The target is an S24 family peptidase from Gammaproteobacteria, possibly a single domain of it.

Target sequence: MYRYPVVSWVAAGDWSEAVEPYPPGAADEYDVSDYKAKGPAFWLVVKGDSMTAPTAPSIPEGSQILVDTRAEVLPGKLVIAKLAGSNEATFKKLVEYGGVRYLKPLNSAYPTVQCTEDCRIIGIVVRSLTKFA

Starting minibinder: DEIEEFLKLSEDGGDYLLIIDIDEEDAKNGTVKAILLIENDGVKLLEFEIPSSVFSDQEKLKEEIIKKVKEKAKQ

The two are predicted to dock like this:
């Protein structure tokens, strides 16, 4: 089992590939996964229901998601991206139509937005974690 | 024994964790891979596949987890 830090959506939006942002013990919270990251990796706590869907994949609010910043970016993957005009990262499905990339929410009530030159893919979501009580 | 303890805790509302392998190919095939962890220490209990259709209903998901654990206990 591997341990990864839980970070804020602002910290995820500022993520730099050149520097490991959390040395061991620097984050307030860590959780474990079976996934061996290919590079720097971290957990985010899902806010809102834009990635909630009737069938899998469906990632409801309060779930944790594991982001691998060195996993291969391909259409169809769930991603963490940074859009201009926001200081926070966003969680969406990466899709491609006619050579143009889009960020698509799994909840059809939310709009799909184009991923243009103002869009940076931070990493691939490889795991979710749900806590039951 | 850990399985039996989990079943008692789940009936009494004890805490547990589920890790889902997010793989769109497996989801298209109707199941997803999951790992059940007991407590904060991340002790792996079971690996199993869960039907994709139960993911948006947390009560159905809990029922499926308990079902899979009971099936394992009978082996």
């Amino acid at each position: 089992m591997y341990r990864y830090p839980v970070v804020s959506w602002v910290a995820a939006g500022d993520w730099s590939e050149a520097v490991e942002p959390y040395p061991p013990g620097a984050a307030d919270e860590y959780d474990v996964s079976d996934y061996k990251a290919k590079g720097p990796a971290f957990w985010l706590v899902v806010k809102g229901d834009s990635m909630t869907a009737p069938t899998a994949p469906s990632i409801p609010e309060g779930s944790q998601i594991l982001v691998d910043t060195r996993a291969e970016v391909l259409p169809g993957k769930l991603v963490i991206a940074k859009l201009a005009g926001s200081n926070e990262a966003t969680f969406k499905k990466l899709v491609e139509y006619g050579g143009v990339r889009y960020l698509k929410p799994l909840n059809s009530a939310y709009p799909t937005v184009q991923c243009t030159e103002d869009c940076r893919i931070i990493g691939i979501v490889v795991r979710s974690l749900t806590k039951f009580a | 024994d850990e399985i039996e303890e989990f079943l008692k805790l789940s009936e009494d509302g004890g805490d547990y964790l589920l890790i889902i392998d997010i793989d769109e190919e497996d989801a298209k095939n109707g199941t997803v891979k999951a790992i059940l962890l007991i407590e904060n220490d991340g002790v792996k209990l079971l690996e199993f596949e869960i039907p994709s259709s139960v993911f948006s209903d947390q009560e159905k998901l809990k029922e499926e987890i308990i079902k899979k654990v009971k099936e394992k206990a009978k082996q």

All structures and binding changes described here come from computer prediction, not from laboratory measurement.

In round 1, what does I22T+I35T do to the starting binder, our first reference?

Prediction: Predicted affinity falls, so the reference stays. Binder Ile22, in a loop after the first strand, rests against target Leu78 and Val126 to Ser128. Thr22 adds hydrogen bonds to the target backbone but loses Leu78, while Thr35, in the second strand, trades packing for a hydrogen bond with target Asp34. The polar bonds may not repay the lost nonpolar contact.

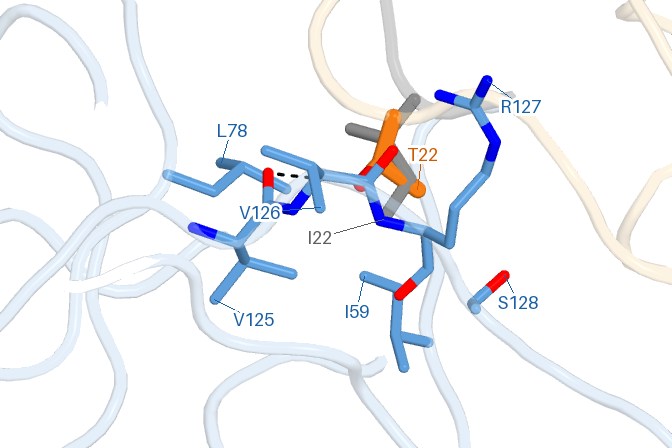
I22T near target Leu78 and Val125 to Ser128, with the old side chain gray, the new one orange and target residues blue. Dashes in these pictures mark polar contacts in a single prediction; some don't hold up in repeat predictions, and the text doesn't count them.

How does D15E+A27I fare in round 2?

Prediction: It outperforms the start in silico and becomes the reference. Binder loop residue 15 touches target Ala133 either way. In the second helix, Ile27 keeps alanine's contact with target Ala56 and also reaches Pro57. Covering more of this nonpolar loop plausibly helps, though neither mutation is tested alone.

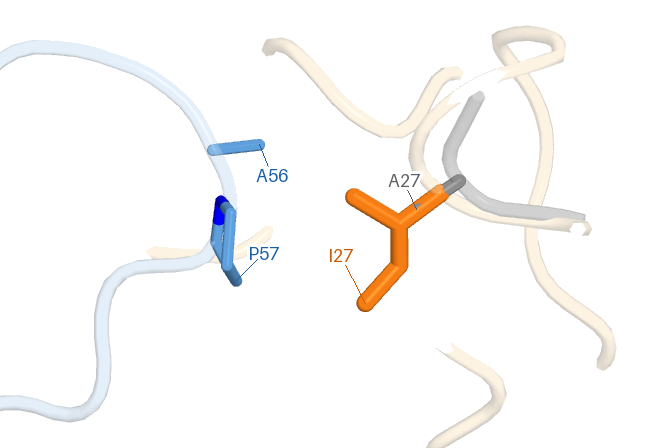
A27I beside target Ala56 and Pro57.

What follows from S10Q+I22T+Q58K in round 3?

Prediction: The variant ranks far lower, and its placement is too uncertain to read contacts. In the reference, binder Ser10 has no stable target contact and Gln58 lies against target Thr130. Thr22 is a suspect, since it also features in round 1's decline.

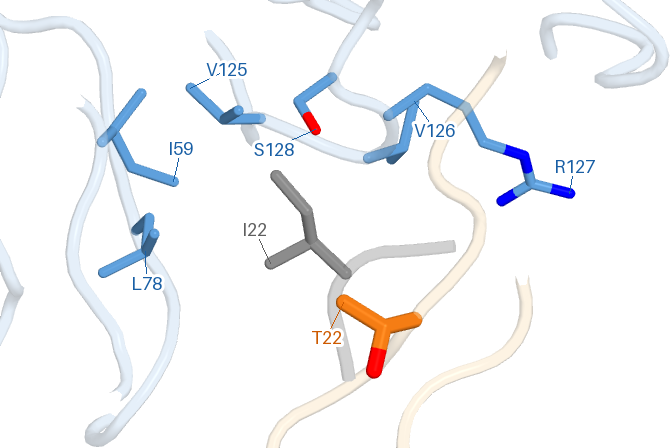
I22T, overlaid on the earlier design's pose, near target Leu78 and Val125 to Ser128.

Round 4 tries L18V+D21I. What happens?

Prediction: Predicted affinity drops steeply, with no reliable binding mode. Both mutations lie in the binder's first strand, where Leu18 makes a backbone hydrogen bond to target Thr130 and Asp21 a salt bridge to target Arg127. Isoleucine cannot supply that charge, a likely cost.

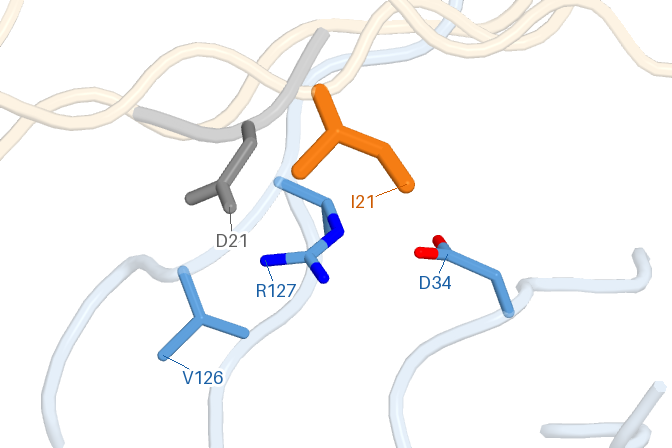
D21I, superimposed on the earlier pose, with target Asp34, Val126 and Arg127.

Where does I20Y+I65V rank in round 5?

Prediction: It ranks lower than the reference. Binder Ile20 pairs its backbone with target Ser128; Tyr20 loses this bond, and binder Ile22 loses its own to target Val126. The bulky ring may disturb strand pairing. In the third helix, the shorter Val65 only grazes target Phe132.

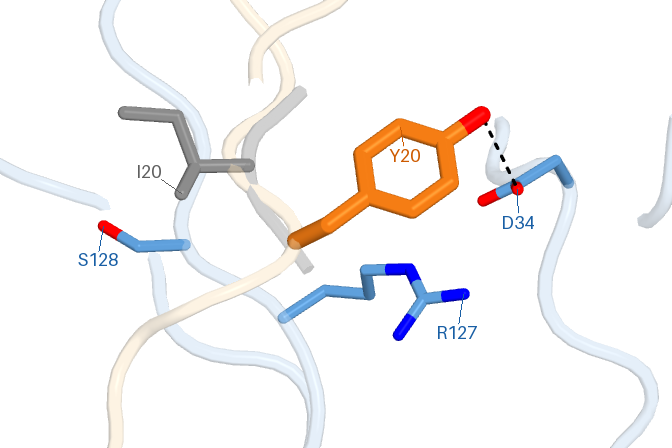
I20Y with target Asp34, Arg127 and Ser128.

What is the effect of I27E+G42D in round 6?

Prediction: The pair is inferior by the score. Binder Glu27 gives up isoleucine's contacts with target Ala56 and Pro57 and merely brushes Lys93. In a binder loop, Asp42 meets target Val32 more fully than glycine does. Both put charge near nonpolar surface, which may explain the decline.

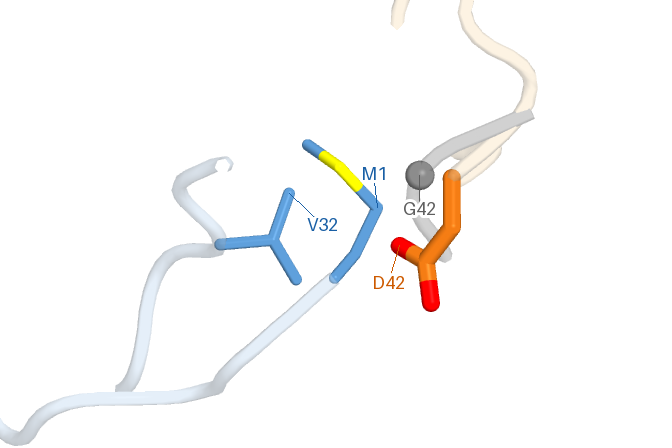
G42D near target Met1 and Val32.

How does round 7's S52K+F55M+I65V compare?

Prediction: Predicted affinity is essentially unchanged, and the reference stays. Binder Lys52 gains contact with target Ala56, Met55 loses phenylalanine's contacts with target Ala56 and Ile59, and Val65 lets go of target Phe132. These may offset one another or matter little. The tolerance of Val65 here points toward Tyr20 as round 5's problem.

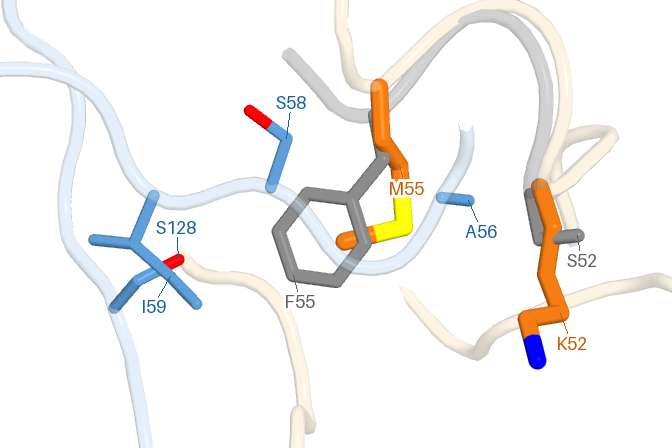
F55M and S52K near target Ala56, Ser58 and Ile59.

What does E15Q+S52Q+I65M bring in round 8?

Prediction: It underperforms in silico. Binder Gln15 and Met65 still touch target Ala133 and Phe132, respectively, and Gln52 gains a backbone hydrogen bond to target Ala56. Although binder Ser56 leaves target Ser58, the contacts offer no clear explanation.

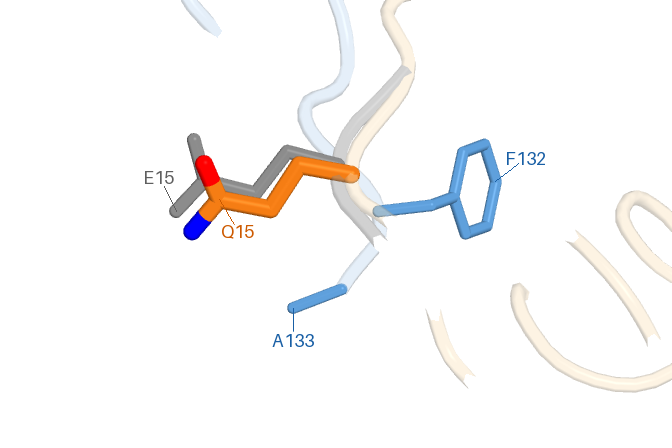
E15Q beside target Phe132 and Ala133.

Round 9 introduces G14S+D21Q+S52D. How does it do?

Prediction: It is far inferior by the score and cannot be placed with confidence. Binder loop residues Gly14 and Ser52 have only glancing target contacts in the reference. Neutral Gln21 cannot form aspartate's salt bridge with target Arg127, so, as in round 4, the missing charge is the likeliest cause.

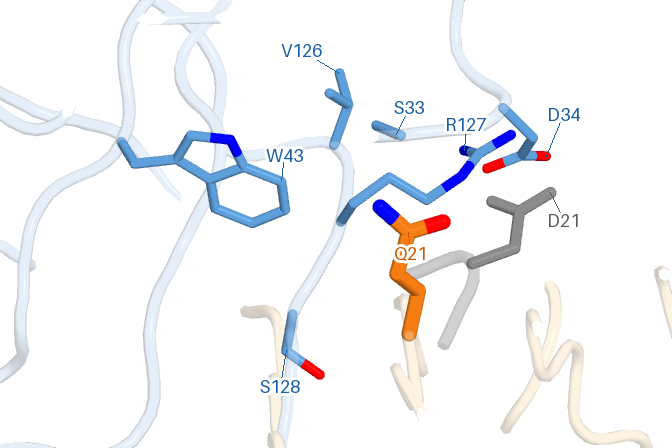
D21Q, overlaid on the earlier pose, near target Asp34, Val126, Arg127 and Ser128.

What comes of I22Y+G42M in round 10?

Prediction: Predicted affinity falls sharply. Binder Tyr22 reaches target Pro57 and Ile59 and hydrogen-bonds to Ser128, but loses isoleucine's backbone bond to target Val126. Binder Met42 settles against target Met1. The added contacts may be worth less than keeping the end of the strand paired.

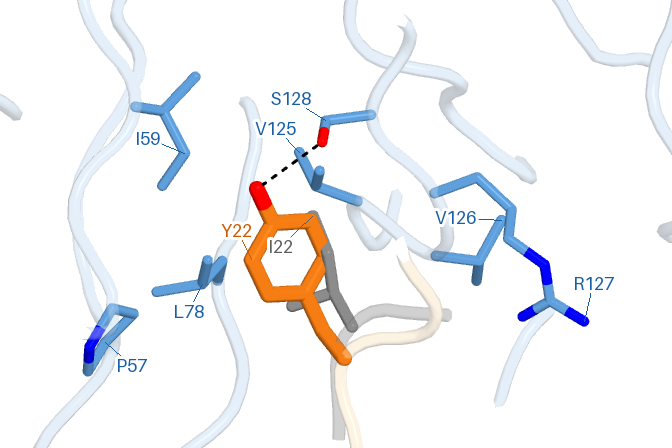
I22Y among target Pro57, Ile59, Leu78 and Val125 to Ser128.

And E15D+Y16F+S56N, in round 11?

Prediction: This variant ranks lower. Binder Phe16 retains tyrosine's packing and backbone bond with target Phe132. Asp15 adds contact with target Lys131, and in a binder loop Asn56 hydrogen-bonds to target Ala53, Pro54 and Ser58. These contacts do not account for the decline, though undoing round 2's D15E could contribute.

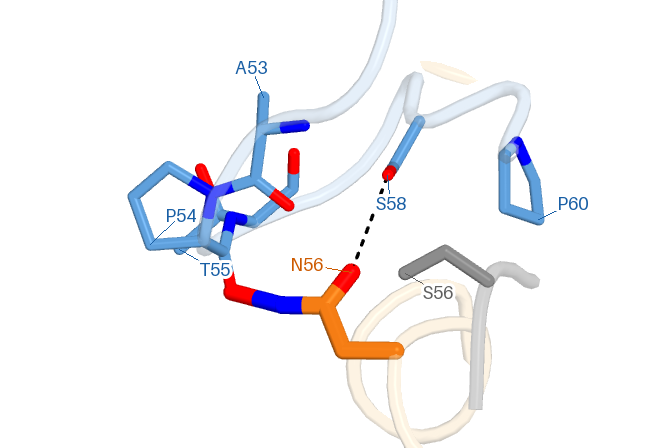
S56N beside target Ala53, Pro54 and Ser58.

How does the binder respond to E15S+I35F in round 12?

Prediction: It underperforms by a wide margin in silico. The short binder Ser15 scarcely reaches target Ala133, and binder Lys62 loses target Phe132, suggesting a looser hold on the target's tail. Binder Phe35 still meets target Asp34, but its ring may fit less well than isoleucine.

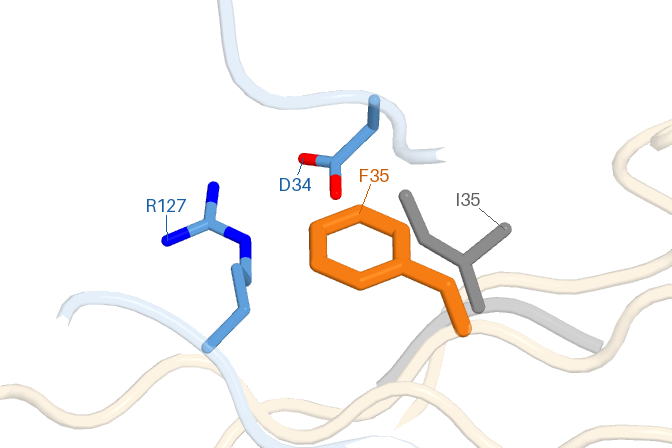
I35F with target Asp34 and Arg127.

What does L17Y+L18Q do in round 13?

Prediction: The ranking drops greatly, and no dependable pose emerges. Binder Leu17 normally lies against target Lys131, while Leu18 bonds to the backbone of target Thr130. Glutamine could make the same backbone bond, so the trouble may be lost nonpolar support for the strand, or crowding by tyrosine.

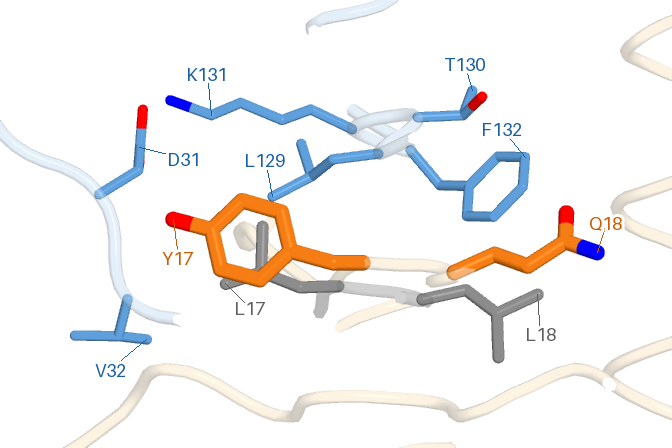
L18Q and L17Y near target Leu129 to Phe132.

Round 14 combines E15V+I20Y+G42S. What is the result?

Prediction: Predicted affinity is much lower, and the binder's position is uncertain. Binder Val15 replaces a glutamate touching target Ala133, and Ser42 a glycine at the interface rim. Tyr20 accompanies broken strand pairing in round 5, making it a plausible but unproven cause.

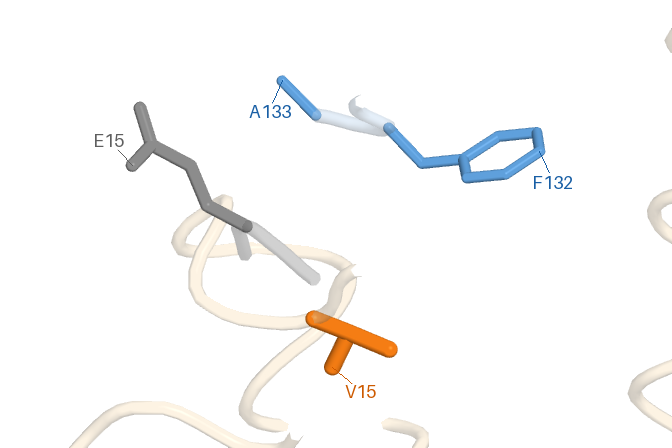
E15V, superimposed on the earlier pose, near target Phe132 and Ala133.

How does D21P+E39M+F55P perform in round 15?

Prediction: It ranks far lower, without a trustworthy complex. Binder Pro21 removes the charge facing target Arg127 and constrains the strand's backbone, either of which could be costly. Met39 replaces a loop glutamate that skims target Lys131, and Pro55 removes the ring touching target Ala56 and Ile59.

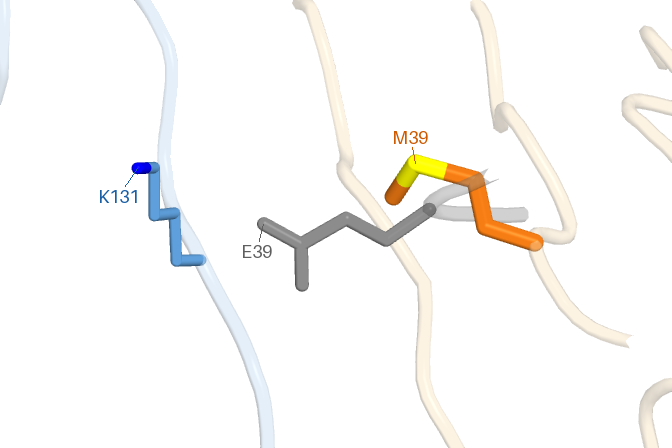
E39M, overlaid on the earlier pose, beside target Lys131.

What about L9M+E39S+F55I in round 16?

Prediction: The variant is superior by the score and becomes the reference, retaining round 2's mutations. Binder Met9, in the first helix, and Ser39 make no lasting target contact. Ile55 only brushes target Ala56 and Ser58, touching less than phenylalanine does. The contacts leave the gain unexplained; an effect on the binder's own fold is possible.

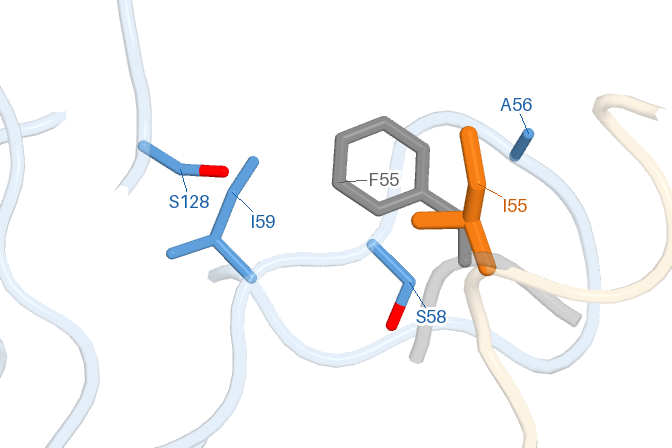
F55I near target Ala56, Ser58 and Ile59.

In round 17, how does I22V+D23P+Q58V compare with this reference?

Prediction: It underperforms heavily in silico. Binder Val22 keeps the backbone bond to target Val126 but loses Ser128, while Val58 gains packing against target Phe132. Pro23 abandons aspartate's salt bridge with target Lys77, and binder Asp21 now lies near target Asp34. Lost attraction and new repulsion may both contribute.

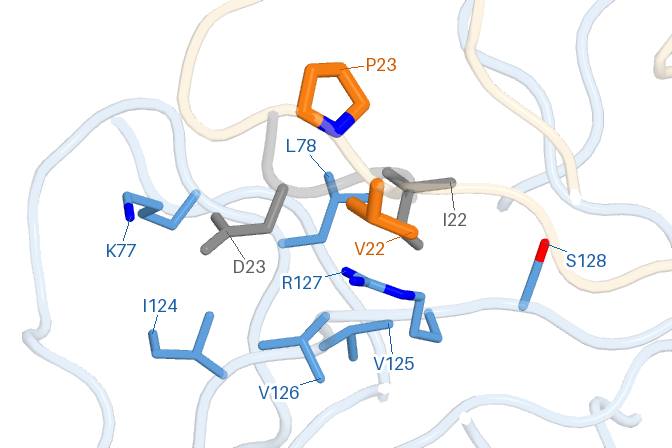
I22V and D23P near target Lys77, Leu78 and Val125 to Ser128.

What happens with Y16K+L17A in round 18?

Prediction: Predicted affinity falls a long way. Binder Lys16 keeps the backbone bond and contact with target Phe132 and adds a hydrogen bond to Ala133. However, Ala17 touches target Leu129 instead of Lys131, and binder Leu61 loses target Phe132. Removing two large side chains with nonpolar surfaces probably weakens packing around the target's tail.

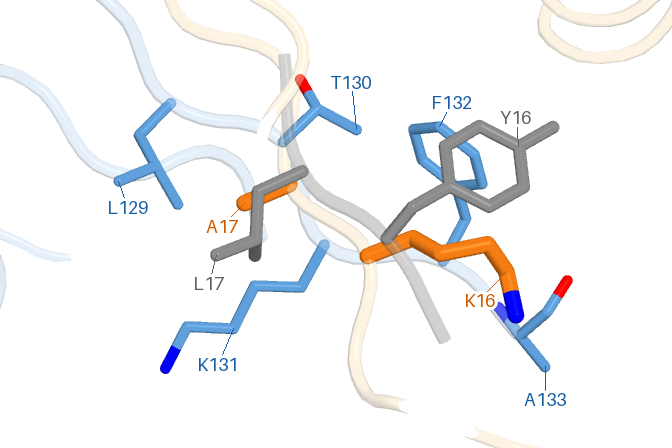
Y16K and L17A along target Leu129 to Ala133.

Where does S10Q+Q58K rank in round 19?

Prediction: It ranks higher and becomes the reference. Like serine, binder Gln10 has no stable target contact. In the third helix, Lys58 turns glutamine's faint contacts into packing against target Thr130 and Phe132, plus a hydrogen bond to the backbone of target Lys131. Its long chain and terminal amine probably supply the gain. This also strengthens the case against Thr22 in round 3, although the background differs.

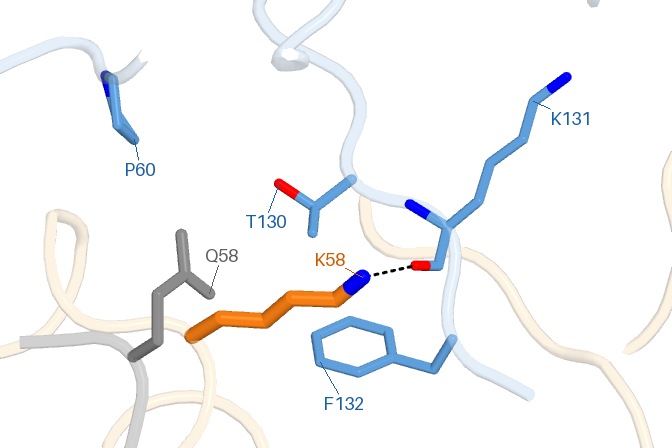
Q58K with target Thr130, Lys131 and Phe132.

The best design overall carries L9M+S10Q+D15E+A27I+E39S+F55I+Q58K. It ranks far above the start, and its interface is predicted with confidence.

Final minibinder: DEIEEFLKMQEDGGEYLLIIDIDEEDIKNGTVKAILLISNDGVKLLEFEIPSSVISDKEKLKEEIIKKVKEKAKQ

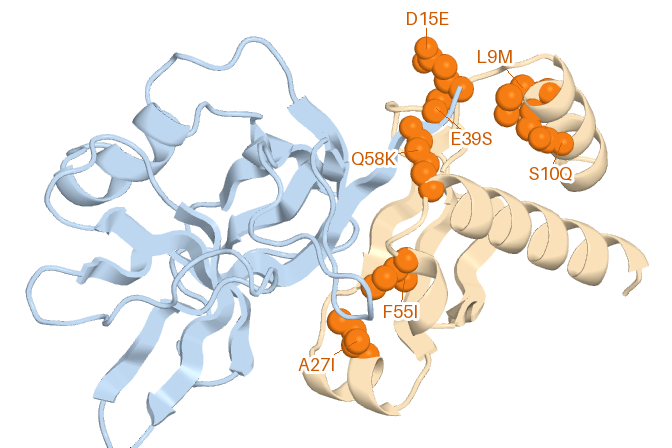
The final complex, with the target pale blue, the binder pale orange and side chains that differ from the start as orange spheres.

For this target, the predictions favor a binder that pairs with the strand running from target Val126 to Phe132, through backbone hydrogen bonds at binder positions 16, 18, 20 and 22. They favor keeping aromatic Tyr16 and aliphatic side chains at 17 to 20 and 22, with acidic Asp21 facing target Arg127 and Glu24 facing target Lys93.

Around that strand, the preferred binder has Glu15 against target Ala133, nonpolar Ile27 against target Pro57 and Ile35 against target Asp34. Its third helix covers target Phe132 with Lys58, Leu61, Lys62 and Ile65, with Lys58 also bonding to the target backbone.

Because every variant combines mutations, individual causes remain inferences. Still, the predictions argue against removing the charge at binder position 21, placing tyrosine at 20 or 22, threonine at 22, glutamate at 27 or proline at 21 or 23, and stripping the leucines from 17 and 18. Extra contacts do not seem to compensate for disturbing the paired strand.